The starting design was a 117-residue nanobody directed at a histidine kinase from the Terrabacteria group, or possibly one domain of it. It sat across an acidic strand of the target, the end of a helix and the loop that follows.

Target sequence: MGIFLTSSDELYSFVKDEFGETDNYLIAMKHNSFAKSLLKATISTIYRNMDSSRNFILYFDEKGIHEKEMSFSDKSPFVLIPWNEIEEFTEDEKWNKVILKVNHLGKVYGYEIPFNGRIMKGNKERYNILHENSYHRLD

Starting nanobody: QLQLVESGGGLVQAGGSMRLSCAASGFGNINKMGWHRQAPGKQRELVAKIYSGITDYDDSVKGRFTISRDNTKNTVYLQMNSLKVEDTAVYYCAAISYDGNTWNNYWGQGTQVTVSS

A model of the two together, with the target as the first chain:
């Protein structure tokens, strides 16, 4: 039971406090170090990660991806992953989620972004906005 | 294979007009195109961008510059009116492309614009 996350409004308050009013964010589950086969096992990965829940807020602007771990403490900062340090950025959209793959300085991370779920409310709409504006890359 | 080629730069008197072109070749799809500029001793800065028919401009050029795109030719234009000496810079074309899997970004080689008083 996540004590620090009670609603999508509370999640948004962290974004708003740091970046102001915006739709340029996603709620994601992070997966460190991807092998090719891990992407095909995404449902199995979700099942395993329920034991260790690692939810993140991702905010996107011209500087890069600002990521905040939603831990048992609300003191975790937003940490910038600059676009100029991202060697590869891919999308794999499914009917119920999108998977973003980020190669940061040779290390590959996967962000699973579900479109359904109480704290995931609005992810689909925000994903569409971000995709349409190319995640603010080269702004 | 994939190229952005700028043209149309040169010397112009203050108050004058100039039109830059950027031809994109080898691309299947281009999601966003834009212009950046770099004045001597300064960092490269966004001037104008166009994506999905939406245009946006840096405040310093708003009302004087117009970005447009001819999708049939994959060409973007920057119409620059009421030019100022401060507009002197190398102007770079930029593009973002999503190929159905990967997001890629591209820069042209730049074209010099010099505005004389």

Residues are numbered sequentially along each chain, not by an antibody scheme. Every structure and every effect on binding was computed by a predictive model, and none was measured.

The binder's CDR3 ran along the strand, with Asn101 and Trp103 making backbone hydrogen bonds to target Glu91 and Phe89, respectively. Tyr51 in CDR2 rested against target Asn133. At the target's tail, Leu138 lay among binder His36, Ile96, Asn105 and Trp107, while target Asp139 formed salt bridges with binder Lys32 and Lys49. This design served as the running best until a variant outperformed it, and all replacements were in the binder.

The first variant combined Ser52 to Asn in CDR2 with Trp103 to Gly in CDR3, and was predicted to weaken binding greatly. Ser52 had only grazed target Glu132, whereas Trp103 had nestled among target Phe89, Glu91, His131, Ser134 and Tyr135. The variant could not be placed reliably. Loss of the large indole ring was the likelier cause, although the replacements were not tested separately.

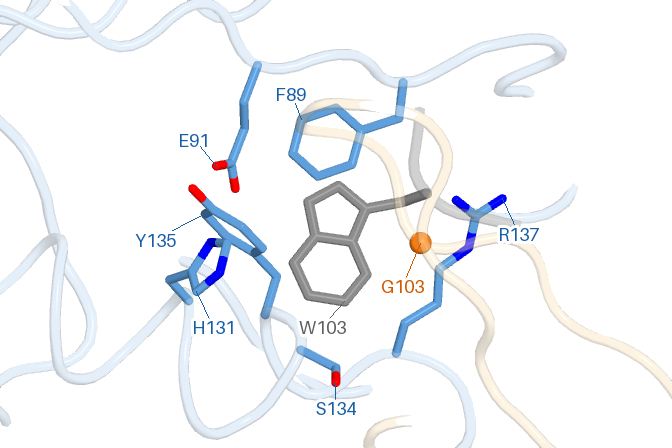
Trp103 to Gly, overlaid on the earlier pose, with the old side chain in gray, the new residue in orange and target residues including Phe89, Glu91 and Tyr135 in blue. Here and below, any dashes link polar atoms that lie close in one sampled model; some don't hold up in repeat predictions, and the text doesn't count them.

Tyr51 to Arg, on its own, underperformed in silico. Instead of resting on target Asn133, this CDR2 position now made a salt bridge and a backbone-directed hydrogen bond to target Glu132. Among other shifts, binder Lys32 lost a hydrogen bond to target Asn133, and binder Tyr98 no longer lay against target Glu91. Such losses may have outweighed the new charge pair.

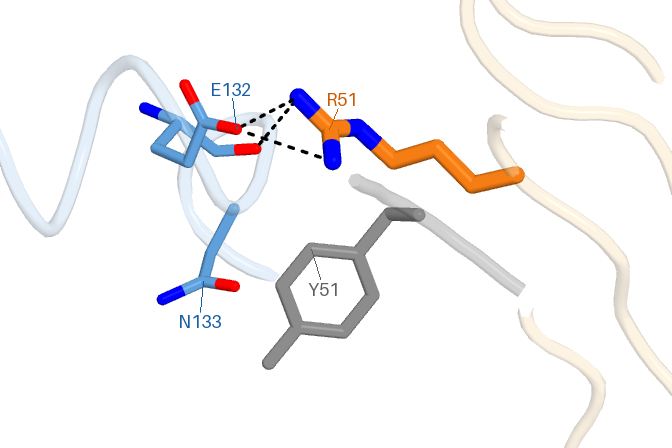
Tyr51 to Arg beside target Glu132 and Asn133.

Tyr51 to Arg together with Thr102 to Arg was predicted to improve binding. Arg51 again paired with target Glu132. In CDR3, Arg102 kept the threonine's contact with target Thr90 and reached further, forming a salt bridge with target Glu88. Since Arg51 alone had been unfavorable, the comparison pointed to Arg102, whose length and positive charge plausibly suited the acidic strand. Both replacements entered the running best.

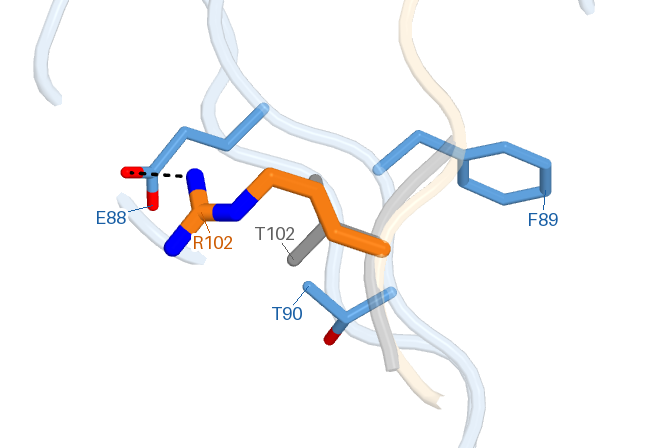
Thr102 to Arg beside target Glu88, Phe89 and Thr90.

With Arg51 to Gln and Tyr98 to Asn, predicted affinity fell. Gln51 still made hydrogen bonds near the helix end but gave up the salt bridge to target Glu132. In CDR3, Tyr98 had hydrogen-bonded to target Glu91 and lain against it and His131, and the shorter asparagine scarcely reached either. Both losses could have contributed.

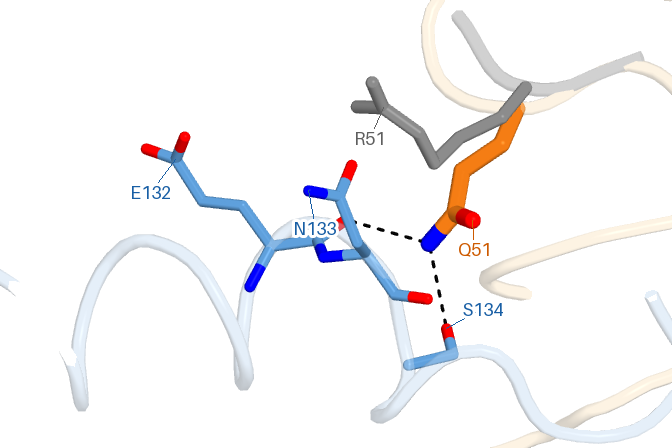
Arg51 to Gln near target Glu132, Asn133 and Ser134.

Tyr98 to Arg was predicted to be very harmful. The arginine exchanged the tyrosine's hydrogen bond and packing at target Glu91 for a salt bridge, and still touched target His131. These contacts did not explain so large a drop. Perhaps the flat ring fitted in a way that a flexible, charged chain could not.

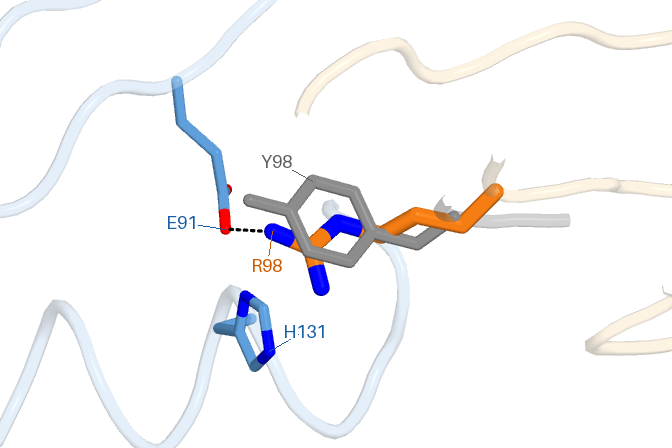
Tyr98 to Arg with target Glu91 and His131.

The pairing of Lys49 to His in CDR2 with Ile96 to Trp in CDR3 underperformed badly in silico. Lys49 had formed a salt bridge with target Asp139, and Ile96 had fitted against target Arg137 and Leu138. No dependable arrangement emerged for the variant. A shorter, mostly neutral histidine could have lost the charge pair, and tryptophan could have crowded the tail.

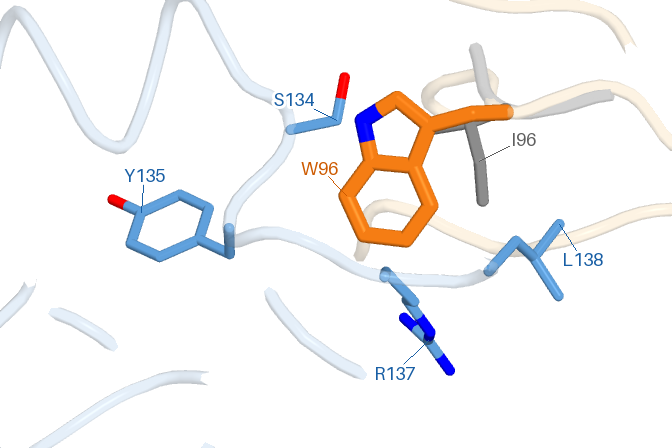
Ile96 to Trp, overlaid on the earlier pose, near target Ser134, Tyr135, Arg137 and Leu138.

Arg102 to Tyr was predicted to impair binding severely. It removed the side chain that had lain along target Thr90 and paired with target Glu88, and the binder's position became uncertain. As a single replacement, it suggested that aromatic bulk was no substitute for arginine's charge and reach.

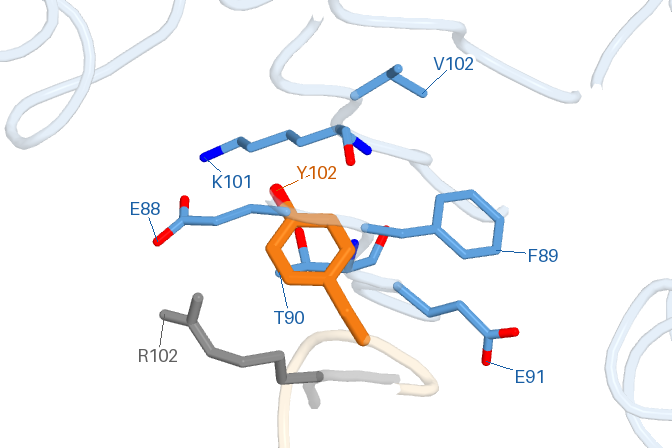
Arg102 to Tyr, overlaid on the earlier pose, along target Glu88 through Glu91.

When Tyr98 to Lys accompanied Arg102 to Asn, predicted affinity fell steeply. The original residues had engaged target Glu91 and Glu88, respectively, and the new complex was too uncertain for its contacts to be read. Moving the positive charge along CDR3 apparently did not compensate for losing both side chains.

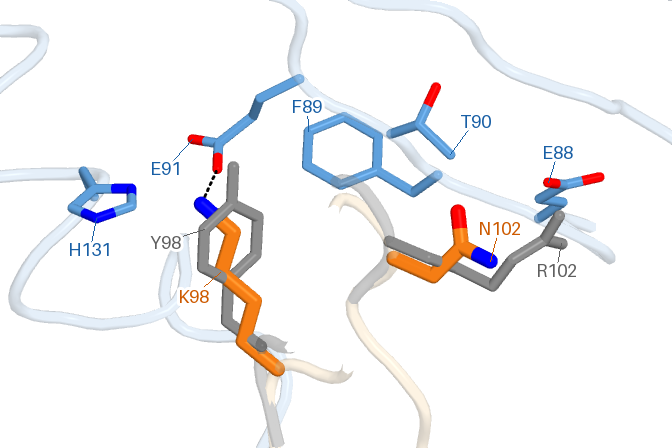
Arg102 to Asn and Tyr98 to Lys, with target Glu88 through Glu91 and His131.

A variant carrying Ser52 to Gly and Asn105 to Ala outperformed the running best in silico. Position 52 made no lasting target contact before or after. In CDR3, Asn105 had hydrogen-bonded to target Arg137, while Ala105 sat against both Arg137 and Leu138. Binder Asn31 also gained a hydrogen bond to target Ser134. A small nonpolar group may have suited the tail, or glycine may have eased the shape of CDR2. Both replacements were carried forward.

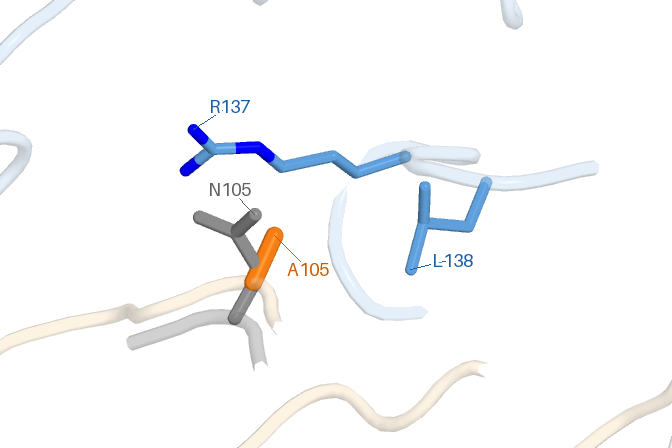
Asn105 to Ala beside target Arg137 and Leu138.

Lys32 to Glu in CDR1, combined with Trp103 to Leu, was predicted to weaken binding sharply. Lys32 had bonded to the backbone of target Arg137 and paired with target Asp139, so a glutamate there would be expected to meet repulsion. Leucine lacked both the tryptophan's broad face and its side-chain hydrogen bond to target Glu91. With no trustworthy placement, neither explanation could be singled out.

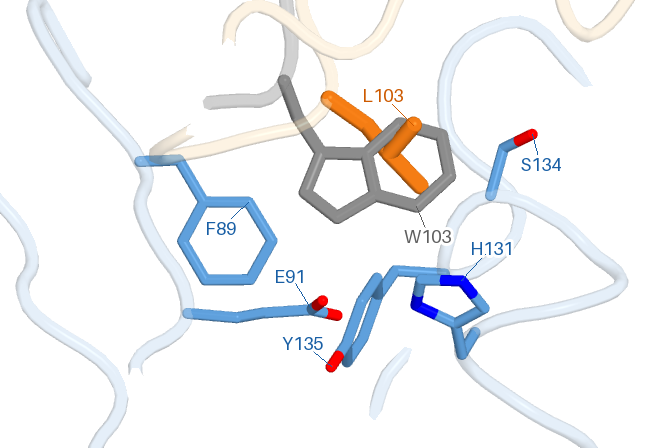
Trp103 to Leu, overlaid on the earlier pose, among target Phe89, Glu91, His131, Ser134 and Tyr135.

Asn31 to Tyr, also in CDR1, was predicted to strengthen binding. The asparagine had hydrogen-bonded to target Ser134. The tyrosine lay against target Glu132 and Ser134 and hydrogen-bonded to the backbone of target His131 and Glu132, while binder Lys32 picked up a bond to target Ser134. Helix ends often expose unpaired backbone groups, which a ring tipped with a hydroxyl was probably well placed to reach. Tyr31 joined the running best.

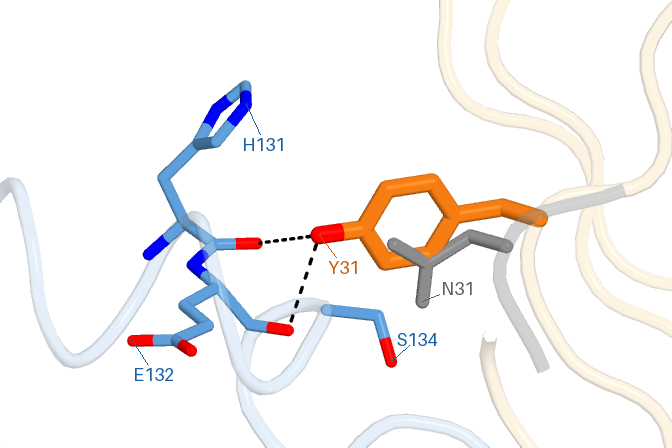
Asn31 to Tyr with target His131, Glu132 and Ser134.

Asn101 to Val plus Arg102 to Leu underperformed by a wide margin in silico. Asn101 had bonded to the backbone of target Glu91 through both its main chain and its side chain, next to the pairing of Arg102 with target Glu88. The variant had no well-defined position, plausibly because nonpolar side chains could supply neither the extra hydrogen bond nor the charge.

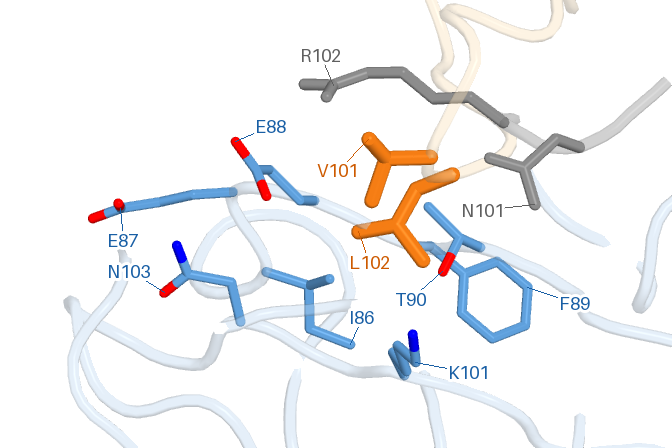
Arg102 to Leu and Asn101 to Val, overlaid on the earlier pose, near target Ile86 through Thr90.

Predicted affinity fell far below the running best with Arg51 to Tyr and Tyr98 to His. Arg51 had paired with target Glu132, and Tyr98 had spanned target Glu91 and His131. The new contacts could not be established. Histidine kept an aromatic ring but may have lacked the necessary reach, though its effect was confounded with the reversion at position 51.

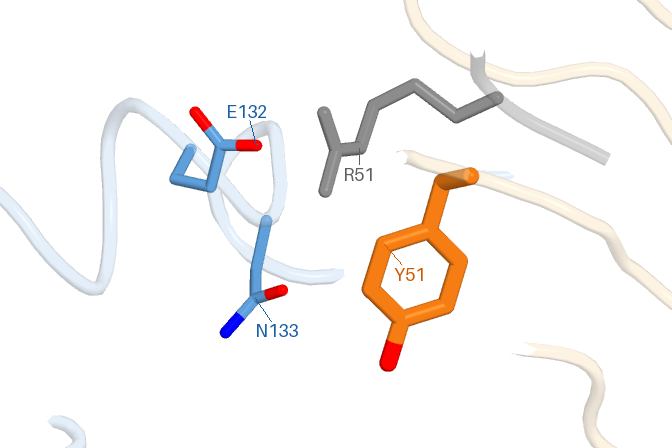
Arg51 to Tyr near target Glu132 and Asn133.

Arg102 to Glu and Tyr106 to Pro, both in CDR3, were together predicted to be highly harmful. The first put a negative charge where arginine had faced target Glu88. Tyr106 had only brushed target Leu138, but proline could have distorted the loop. No convincing complex was obtained to distinguish these possibilities.

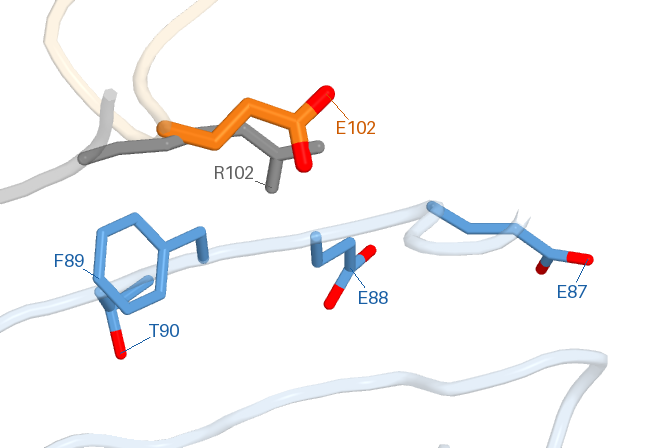
Arg102 to Glu, overlaid on the earlier pose, along target Glu87 through Thr90.

Arg51 to Tyr with Ala105 to Gly was predicted to impair binding. Tyr51 hydrogen-bonded to target Asn133 in place of the arginine's bonds to target Glu132. Gly105, lacking a methyl group, hardly met target Arg137 and Leu138. Either change could have accounted for the decline.

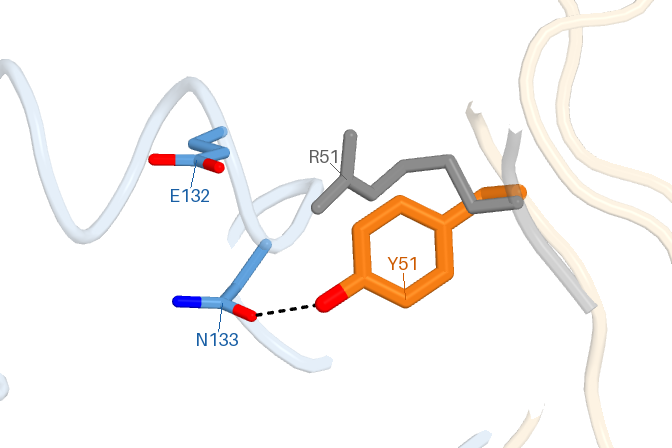
Arg51 to Tyr alongside target Glu132 and Asn133.

For Arg102 to Thr combined with Trp103 to Leu, predicted affinity fell drastically. The old pair had held the target strand from Glu88 to Glu91, with the tryptophan also reaching the helix. Neither new residue kept a consistent target contact, suggesting that CDR3 had lost its hold on the site.

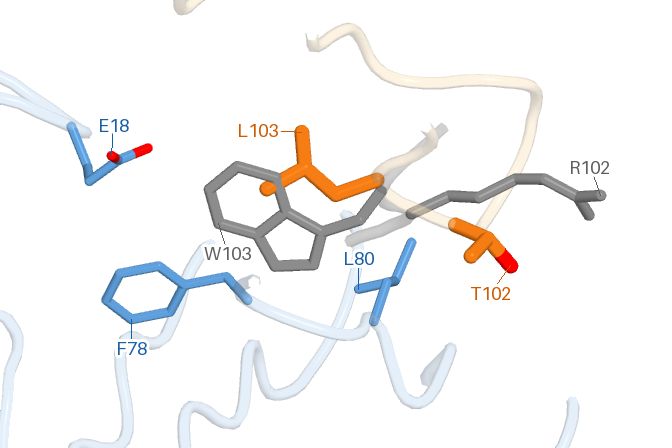
Trp103 to Leu and Arg102 to Thr, with the old binder overlaid on the new pose, near target Glu18, Phe78 and Leu80.

The best design overall carried Asn31 to Tyr, Tyr51 to Arg, Ser52 to Gly, Thr102 to Arg and Asn105 to Ala. It far outperformed the start in silico, and its interface was predicted with confidence.

Final nanobody: QLQLVESGGGLVQAGGSMRLSCAASGFGNIYKMGWHRQAPGKQRELVAKIRGGITDYDDSVKGRFTISRDNTKNTVYLQMNSLKVEDTAVYYCAAISYDGNRWNAYWGQGTQVTVSS

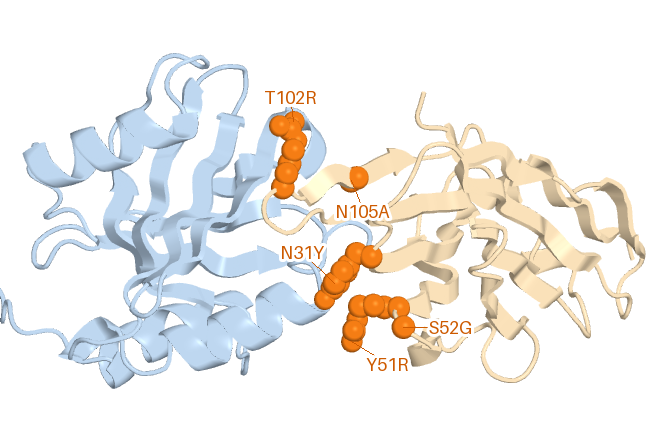
The whole final complex, with the target in pale blue, the binder in pale orange and side chains that differ from the start as orange spheres.

Against this target, the predictions favored a CDR3 that paired its backbone with the acidic strand. They preferred Trp103 between strand and helix, a long, positive Arg102 facing target Glu88, and Tyr98 at target Glu91 and His131. At the helix end they favored binder Tyr31, which offered both packing and hydrogen bonding. Binder Arg51 paired with target Glu132, but was never shown to help alone.

At the tail, the favored design placed Lys32 and Lys49 by target Asp139, and nonpolar Ile96 and Ala105 with framework His36 and Trp107 around target Leu138. Those framework residues were never varied, and the other tail positions, like Trp103 and the polar Asn101, were changed only in combination. The predictions argued against shrinking Trp103, replacing Tyr98, removing the charge of Arg102 and, less directly, crowding the tail or giving up its lysines. They also cautioned against adding positive charge indiscriminately, since even on this acidic surface a new salt bridge could accompany weaker predicted binding.